# Side-chain swaps in a minibinder against a YkoF domain protein

The target was a protein from unclassified Betaproteobacteria containing a putative thiamin/hydroxymethyl pyrimidine-binding YkoF domain.

Target sequence: MSTISVQVSLYPLRQPHVGPTISRMLEVFRARGLEVRPGTMSTVITGDADSVLDGLKNSFKSAAALGDVVMVATISNCCPGVGAGPGGAQDVRS

Starting minibinder, 85 residues: GLSPSLRAAIREMYKVFQFLLDNGDDLDEVAEDIKEIKNRFLEYIEYNADLFSEEELEEFKKEIKETYKYFMKQVKKKKKKKKSQ

In silico complex, binder last:
């Protein structure tokens, strides 16, 4: 399965613990072995397509169980190293 | 001027506000959601102030507040239309 990248933002609505909800989303991705690069109000995740999409599904369902949410996701297979910018090396050098 | 990443964040916030305005059934909830998201953007920049120049911080805050004011006007306008129907 090919590697994909997703830029994702989550906006919980009328939920008491917005910060923990977002942190939990990042943990869901990391638990699946995905590369996670937090950015300004969004996060880029990279990895196997099935794992990335499963992580998005589970993160959305978990957040939605607590209340309404908006998730914005940009999904592509064209630029799998998208998070390899100045602060986002993908383990090739650390 | 804003850095590209802060500019992108403003554009995304605008898109989310527009989505809520266009698709929300309860305009009072839409207004509350827009206000809550606006506050989260303000909290983000204050929490991460060390990452940005003072000029970027002030410009980002200004853009957030102006976008918020614009959308609250649109909510009020849409509420008037519903009442006159």
């Amino acid at each position: 399965m090919s590697t994909i990248s997703v830029q994702v933002s989550l906006y919980p609505l009328r939920q008491p613990h917005v910060g923990p909800t977002i942190s939990r989303m990042l943990e869901v991705f990391r638990a699946r072995g995905l590369e996670v690069r937090p950015g300004t109000m969004s996060t880029v995740i990279t990895g196997d397509a099935d794992s990335v999409l499963d992580g998005l599904k589970n993160s959305f369902k978990s957040a939605a169980a607590l209340g309404d949410v908006v998730m914005v996701a940009t999904i592509s297979n064209c630029c799998p190293g998208v998070g390899a910018g100045p602060g986002g090396a993908q383990d090739v050098r650390s | 001027g804003l850095s590209p990443s802060l500019r992108a964040a403003i554009r995304e916030m605008y898109k989310v506000f527009q989505f809520l305005l266009d698709n929300g059934d309860d305009l009072d909830e839409v207004a509350e959601d827009i206000k809550e998201i606006k506050n989260r953007f303000l909290e983000y920049i204050e929490y991460n102030a060390d990452l940005f120049s003072e000029e970027e911080l002030e410009e980002f805050k200004k853009e957030i507040k102006e976008t918020y004011k614009y959308f609250m006007k649109q909510v009020k306008k849409k509420k008037k239309k519903k009442k006159s129907q």

The site combined strand residues of the target, including Ser9, Tyr11 and Val72, with loops bearing Leu13, Arg14, Thr40 and Met41, and with Val18 on a helix. The binder faced this partly polar, partly hydrophobic surface with its first two helices. Nothing was tested at the bench; all structures and changes in binding are a model's predictions.

Each step made one swap in the incumbent, the best design up to that point.

## Step 1: Glu36→Tyr

Glu36, on binder helix 2, hydrogen-bonded to the backbone of target Arg14. With tyrosine there, the design was expected to be a weaker binder. It could not be placed reliably on the target, so any explanation is tentative, but a rigid ring may have fitted poorly against the loop.

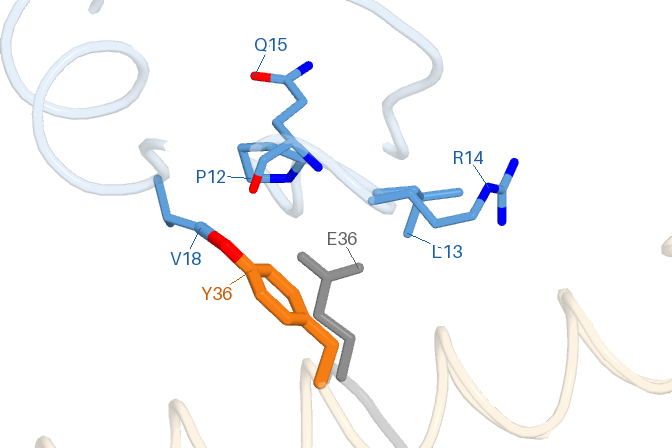
Glu36→Tyr near target Leu13, Arg14 and Gln15, with the old side chain in gray, the new one in orange and target residues in blue. In every panel, a dashed line is a polar contact in that particular model; the text counts only contacts that most of the models share.

## Step 2: Arg40→Lys

One turn along helix 2, Arg40 hydrogen-bonded to the backbone of target Pro12 and rested against Val18. Lysine was predicted to weaken binding, and no dependable complex emerged. Since both side chains are positive, charge alone was probably not what this position needed.

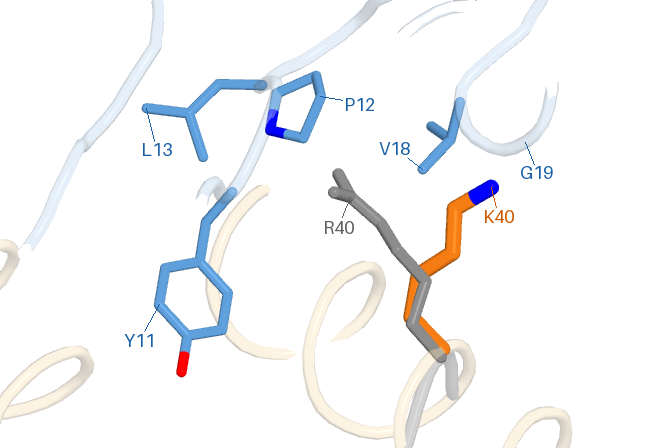
Arg40→Lys, overlaid on the earlier design's pose, near target Tyr11, Pro12 and Val18.

## Step 3: Glu36→Gln

The binder's Glu36, partner of the target's Arg14 backbone, was next replaced by its amide counterpart. This variant was expected to be a stronger binder and became the incumbent. Gln36 kept the hydrogen bond, while binder Arg40 gained a bond to the backbone of target Leu10 and contact with Met41. A neutral amide may have served the same purpose as the carboxylate at a lower cost in shedding water.

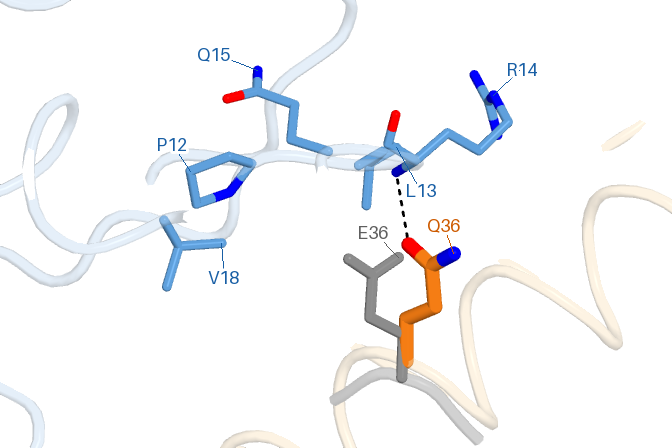
Glu36→Gln beside target Leu13, Arg14 and Gln15.

## Step 4: Tyr44→Ser

Tyr44, on binder helix 2, lay against target Thr40 and Met41. Shrinking it to serine left predicted binding about the same, and tyrosine stayed. Ser44 still touched Met41 and hydrogen-bonded to the Thr40 backbone, while binder Phe60 reached Met41 and Arg40 left it. These gains and losses may have cancelled.

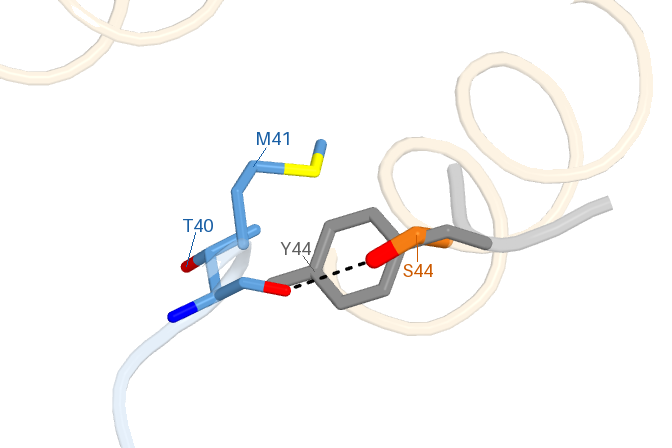
Tyr44→Ser with target Thr40 and Met41.

## Step 5: Val16→Ile

On binder helix 1, Val16 contacted target Tyr11. Isoleucine, larger by one carbon, gave what was expected to be a weaker binder. Its placement on the target was uncertain; possibly there was little spare room beside the aromatic ring.

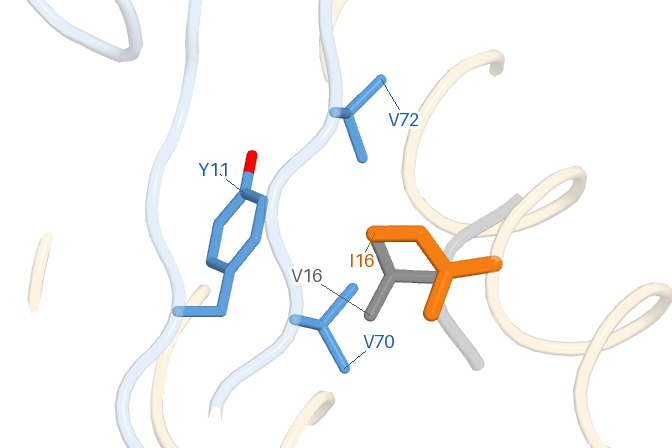
Val16→Ile near target Tyr11, Val70 and Val72.

## Step 6: Val16→Glu

The same binder valine, beside target Tyr11, was then swapped for glutamate. The prediction was a far weaker binder, with no trustworthy bound arrangement. Glutamate probably brought both excess length and an unpaired charge to the hydrophobic patch formed by target Tyr11, Val70 and Val72.

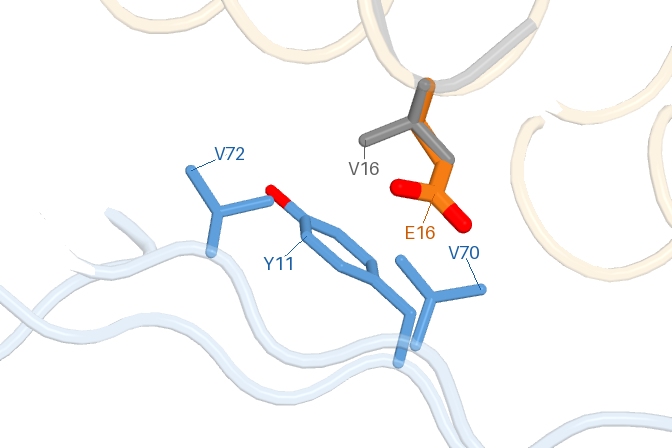
Val16→Glu, overlaid on the earlier design's pose, near target Tyr11, Val70 and Val72.

## Step 7: Asp33→Gln

Asp33, on binder helix 2, touched target Leu13 and Arg14 and formed a salt bridge with the latter. The glutamine variant was expected to bind more weakly. Gln33 kept only the Leu13 contact, and the binder shifted, drawing its Val16 and Ile37 away from target Tyr11. Binder Ile37 met Leu13, and Arg40 traded the backbone of target Leu10 for those of Pro12 and Gln15. The salt bridge had probably helped hold the helix in position.

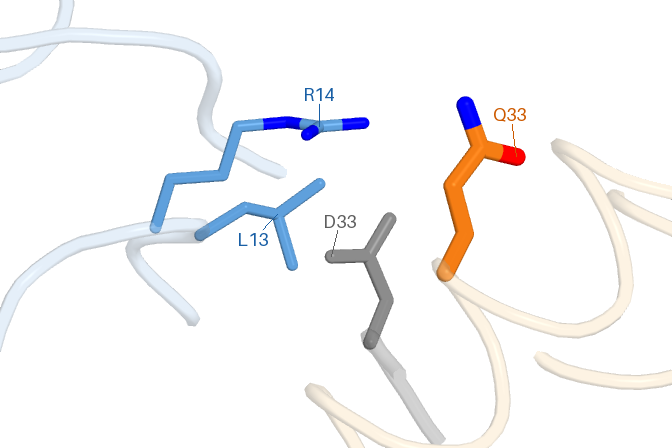
Asp33→Gln with target Leu13 and Arg14.

## Step 8: Ser5→Asp

Ser5, early in binder helix 1, only grazed target Thr40. Aspartate made no appreciable difference to predicted binding and was not kept. It too merely brushed Thr40, suggesting that the position contributed little in this arrangement.

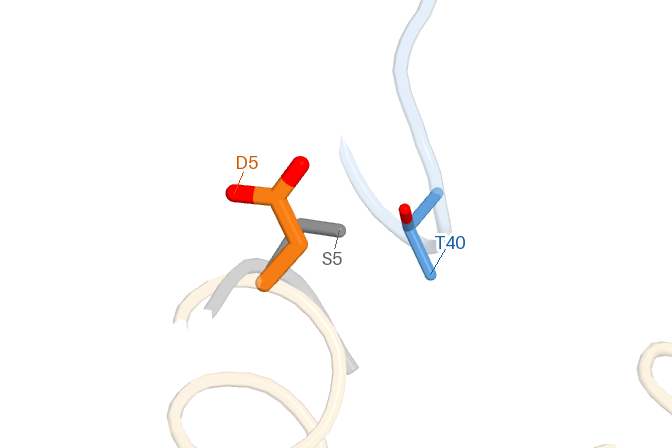
Ser5→Asp beside target Thr40.

## Step 9: Arg40→Lys

With Gln36 in place, binder Arg40 bonded to the backbone of target Leu10 and touched Val18 and Met41. In this setting, too, lysine was expected to make a weaker binder, and the complex could not be modelled with confidence. Its single amino group may have been a poor substitute for a flat group able to hydrogen-bond in several directions.

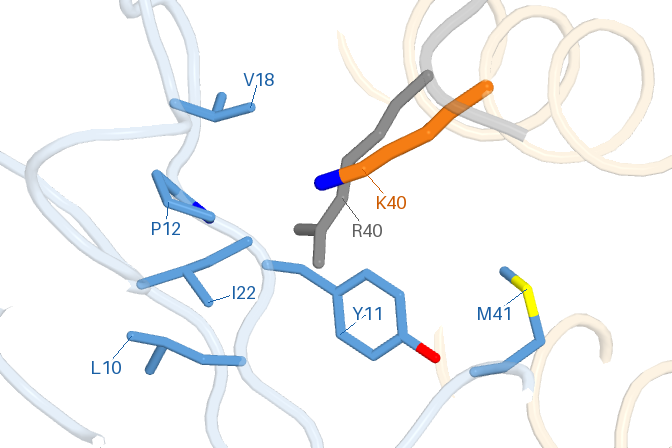
Arg40→Lys among target Leu10, Pro12, Val18 and Met41.

## Step 10: Ala8→Arg

Ala8, on binder helix 1, had no consistent contact with the target. With arginine in its place, the design was expected to be a far stronger binder, and it became the incumbent, carrying Gln36 forward. The binder settled into a shifted position where Arg8 lay against target Gln7 and hydrogen-bonded to Ser42 and the Thr40 backbone. The long side chain apparently reached polar partners that alanine had left unused.

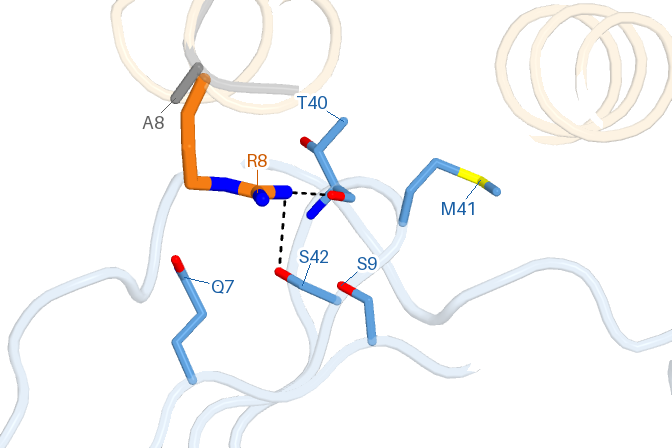
Ala8→Arg, with the old binder overlaid on the new pose, near target Gln7, Thr40 and Ser42.

## Step 11: Ile37→Tyr

Ile37, on binder helix 2, sat against target Tyr11. Swapping it for tyrosine was predicted to weaken binding greatly. Tyr37 touched target Tyr11, Leu13 and Val70, and other contacts appeared, but the binder moved and its Arg8 lost Gln7, Thr40 and Ser42. The bulky ring seems to have gained local packing at the expense of more valuable interactions elsewhere.

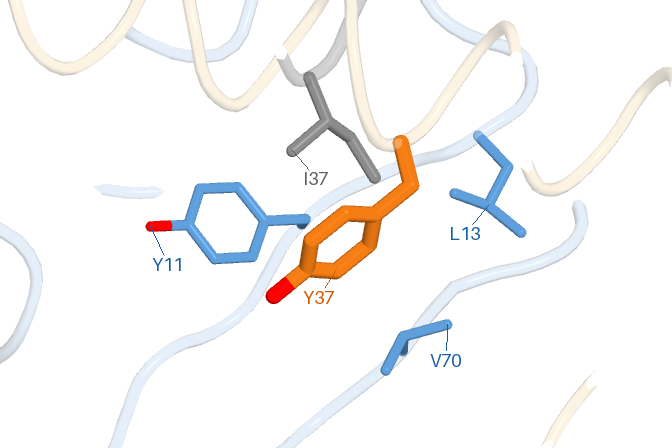
Ile37→Tyr with target Tyr11, Leu13 and Val70.

## Step 12: Lys15→Leu

Lys15, on binder helix 1, made no lasting contact with the target. The leucine variant was expected to bind about as well, so the incumbent stood. Leu15 found no steady partner either, which probably explains why added hydrophobicity brought nothing.

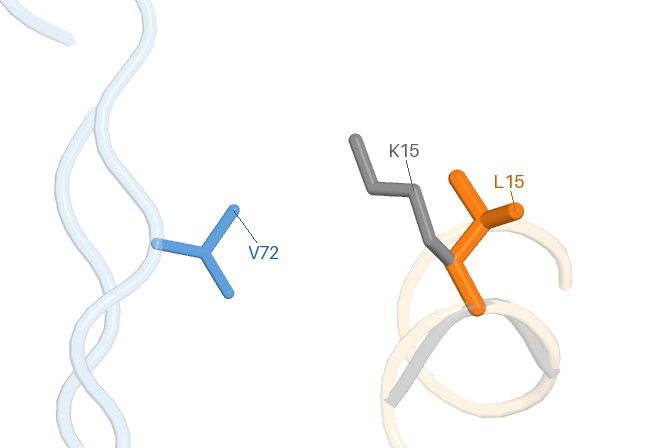
Lys15→Leu with target Val72.

## Step 13: Arg40→Gln

Binder Arg40 still bonded to the backbone of target Leu10 and touched Val18 and Met41. Glutamine yielded what was expected to be a stronger binder, and joined Arg8 and Gln36 in the incumbent. Gln40 kept the Val18 contact and hydrogen-bonded to target Arg93 and the Pro12 backbone. Elsewhere in the binder, Gln36 regained its bond to the target's Arg14 backbone, Ile37 reached Leu13, and Glu43 bonded to Ser94. An amide both donates and accepts hydrogen bonds, so it plausibly suited a place near target Arg93, which would repel arginine or lysine.

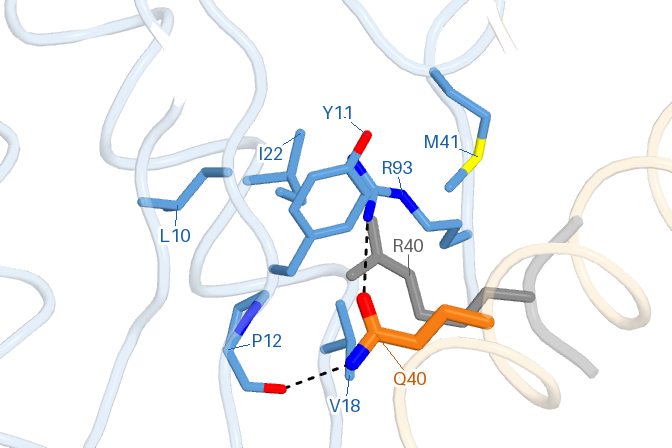
Arg40→Gln among target Leu10, Pro12, Val18 and Arg93.

## Step 14: Gln36→Leu

Binder Gln36 leaned on target Arg14 and hydrogen-bonded to its backbone. Weaker binding was predicted for leucine. Leu36 touched target Leu13 and Arg14 but could not form the bond, and binder Leu51 lost contact with target Gly88. Together with the glutamate and tyrosine results, this suggested a preference for a flexible, neutral, polar side chain.

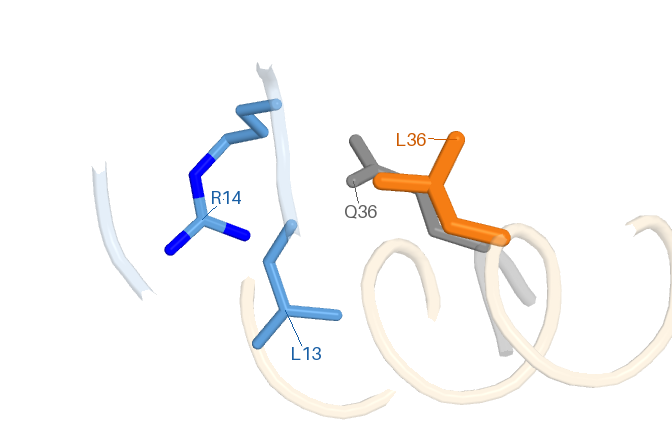
Gln36→Leu beside target Leu13 and Arg14.

## Step 15: Ser5→Pro

By now, binder Ser5 hydrogen-bonded to target Thr40. The proline variant was expected to be a weaker binder. Pro5 scarcely reached Thr40, and although contacts with target Met41 and Arg14 appeared, helix 2 lost those with Gly88, Val92 and Ser94 in the target's C-terminal tail. Proline lacks the hydrogen-bonding side chain of serine or aspartate, and may also have altered the start of helix 1.

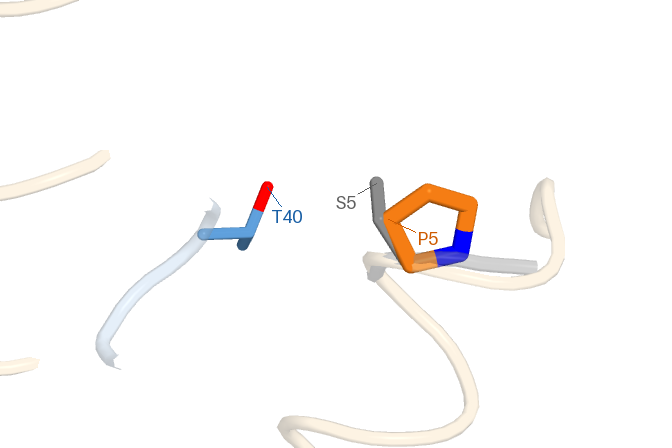
Ser5→Pro beside target Thr40.

## Step 16: Tyr44→Asp

In this incumbent, binder Tyr44 touched target Thr40, Met41, Gln90 and Asp91 and bonded to the Gln90 backbone. A far weaker binder was expected with aspartate. Asp44 retained only Met41, the binder shifted, and its Ser5 and Gln40 lost their hydrogen bonds. Serine had been tolerated before the ring engaged the target's tail, so the penalty could reflect the lost tail contacts, a negative charge near target Asp91, or both.

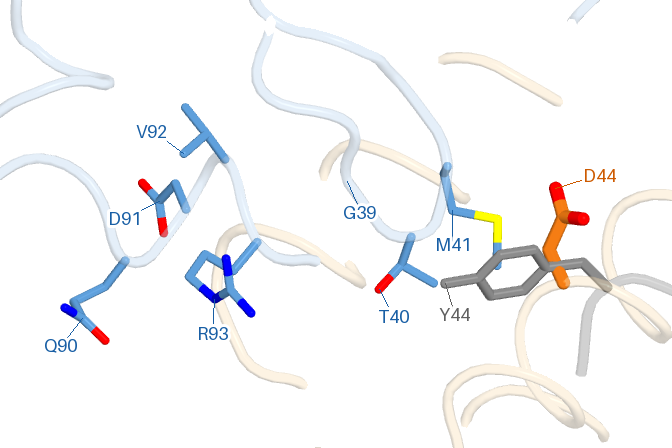
Tyr44→Asp among target Thr40, Met41, Gln90 and Asp91.

## Step 17: Glu12→Asp

Glu12, on binder helix 1, hydrogen-bonded to target Ser9 and Tyr11 and nestled against Tyr11 and Val72. With aspartate, the design was expected to bind far more weakly. Asp12 hardly reached Ser9 or Tyr11, and binder Gln40, Glu43 and Tyr44 lost their bonds to the target's tail. The charge was unchanged, so the likely cause was the shorter reach.

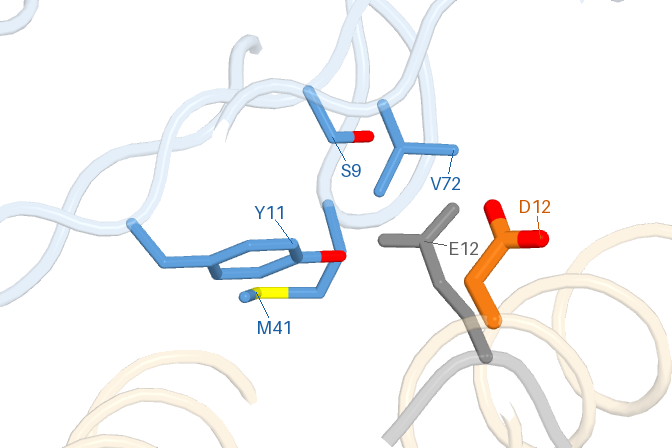
Glu12→Asp with target Ser9, Tyr11, Met41 and Val72.

## The final design: Ala8→Arg + Glu36→Gln + Arg40→Gln

The best design was the incumbent from step 13. Its interface was modelled with confidence, and it was expected to be a far stronger binder than the starting design.

Final sequence: GLSPSLRRAIREMYKVFQFLLDNGDDLDEVAEDIKQIKNQFLEYIEYNADLFSEEELEEFKKEIKETYKYFMKQVKKKKKKKKSQ

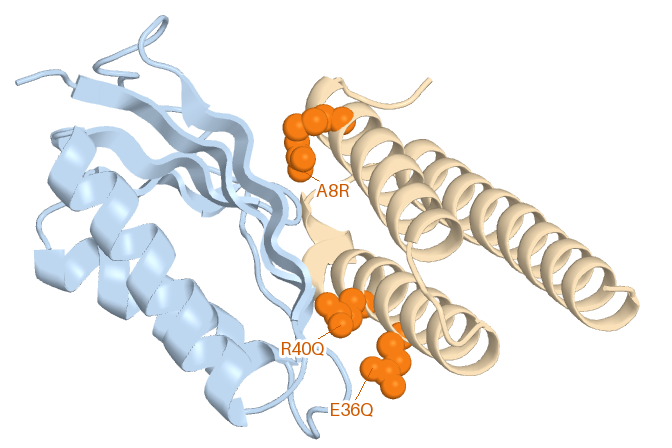
The whole final complex, with the target in pale blue, the binder in pale orange and the changed side chains, Arg8, Gln36 and Gln40, as orange spheres.

## What this target wants from a binder

On binder helix 1, the predictions favored long polar side chains: Arg8 to reach target Gln7, Thr40 and Ser42, and Glu12 to reach Ser9 and Tyr11. They favored modest hydrophobic residues, Val16 and Ile37, against the target patch of Tyr11, Leu13 and Val70. Binder Phe41 covered target Tyr11 and Met41, though it was never varied.

On helix 2, they favored an acid at position 33 to pair with target Arg14, and neutral amides at 36 and 40 to bond to the target's Arg14 and Pro12 backbones and to Arg93. Binder Tyr44 linked the target's Met41 loop to its tail.

The predictions argued against enlarging binder positions 16 or 37, placing an acid at 16 or 44, shortening Glu12, or using proline at 5, leucine or tyrosine at 36, or lysine at 40. Even conservative swaps could be costly in the model, and extra packing was no benefit when it displaced hydrogen bonds already in place.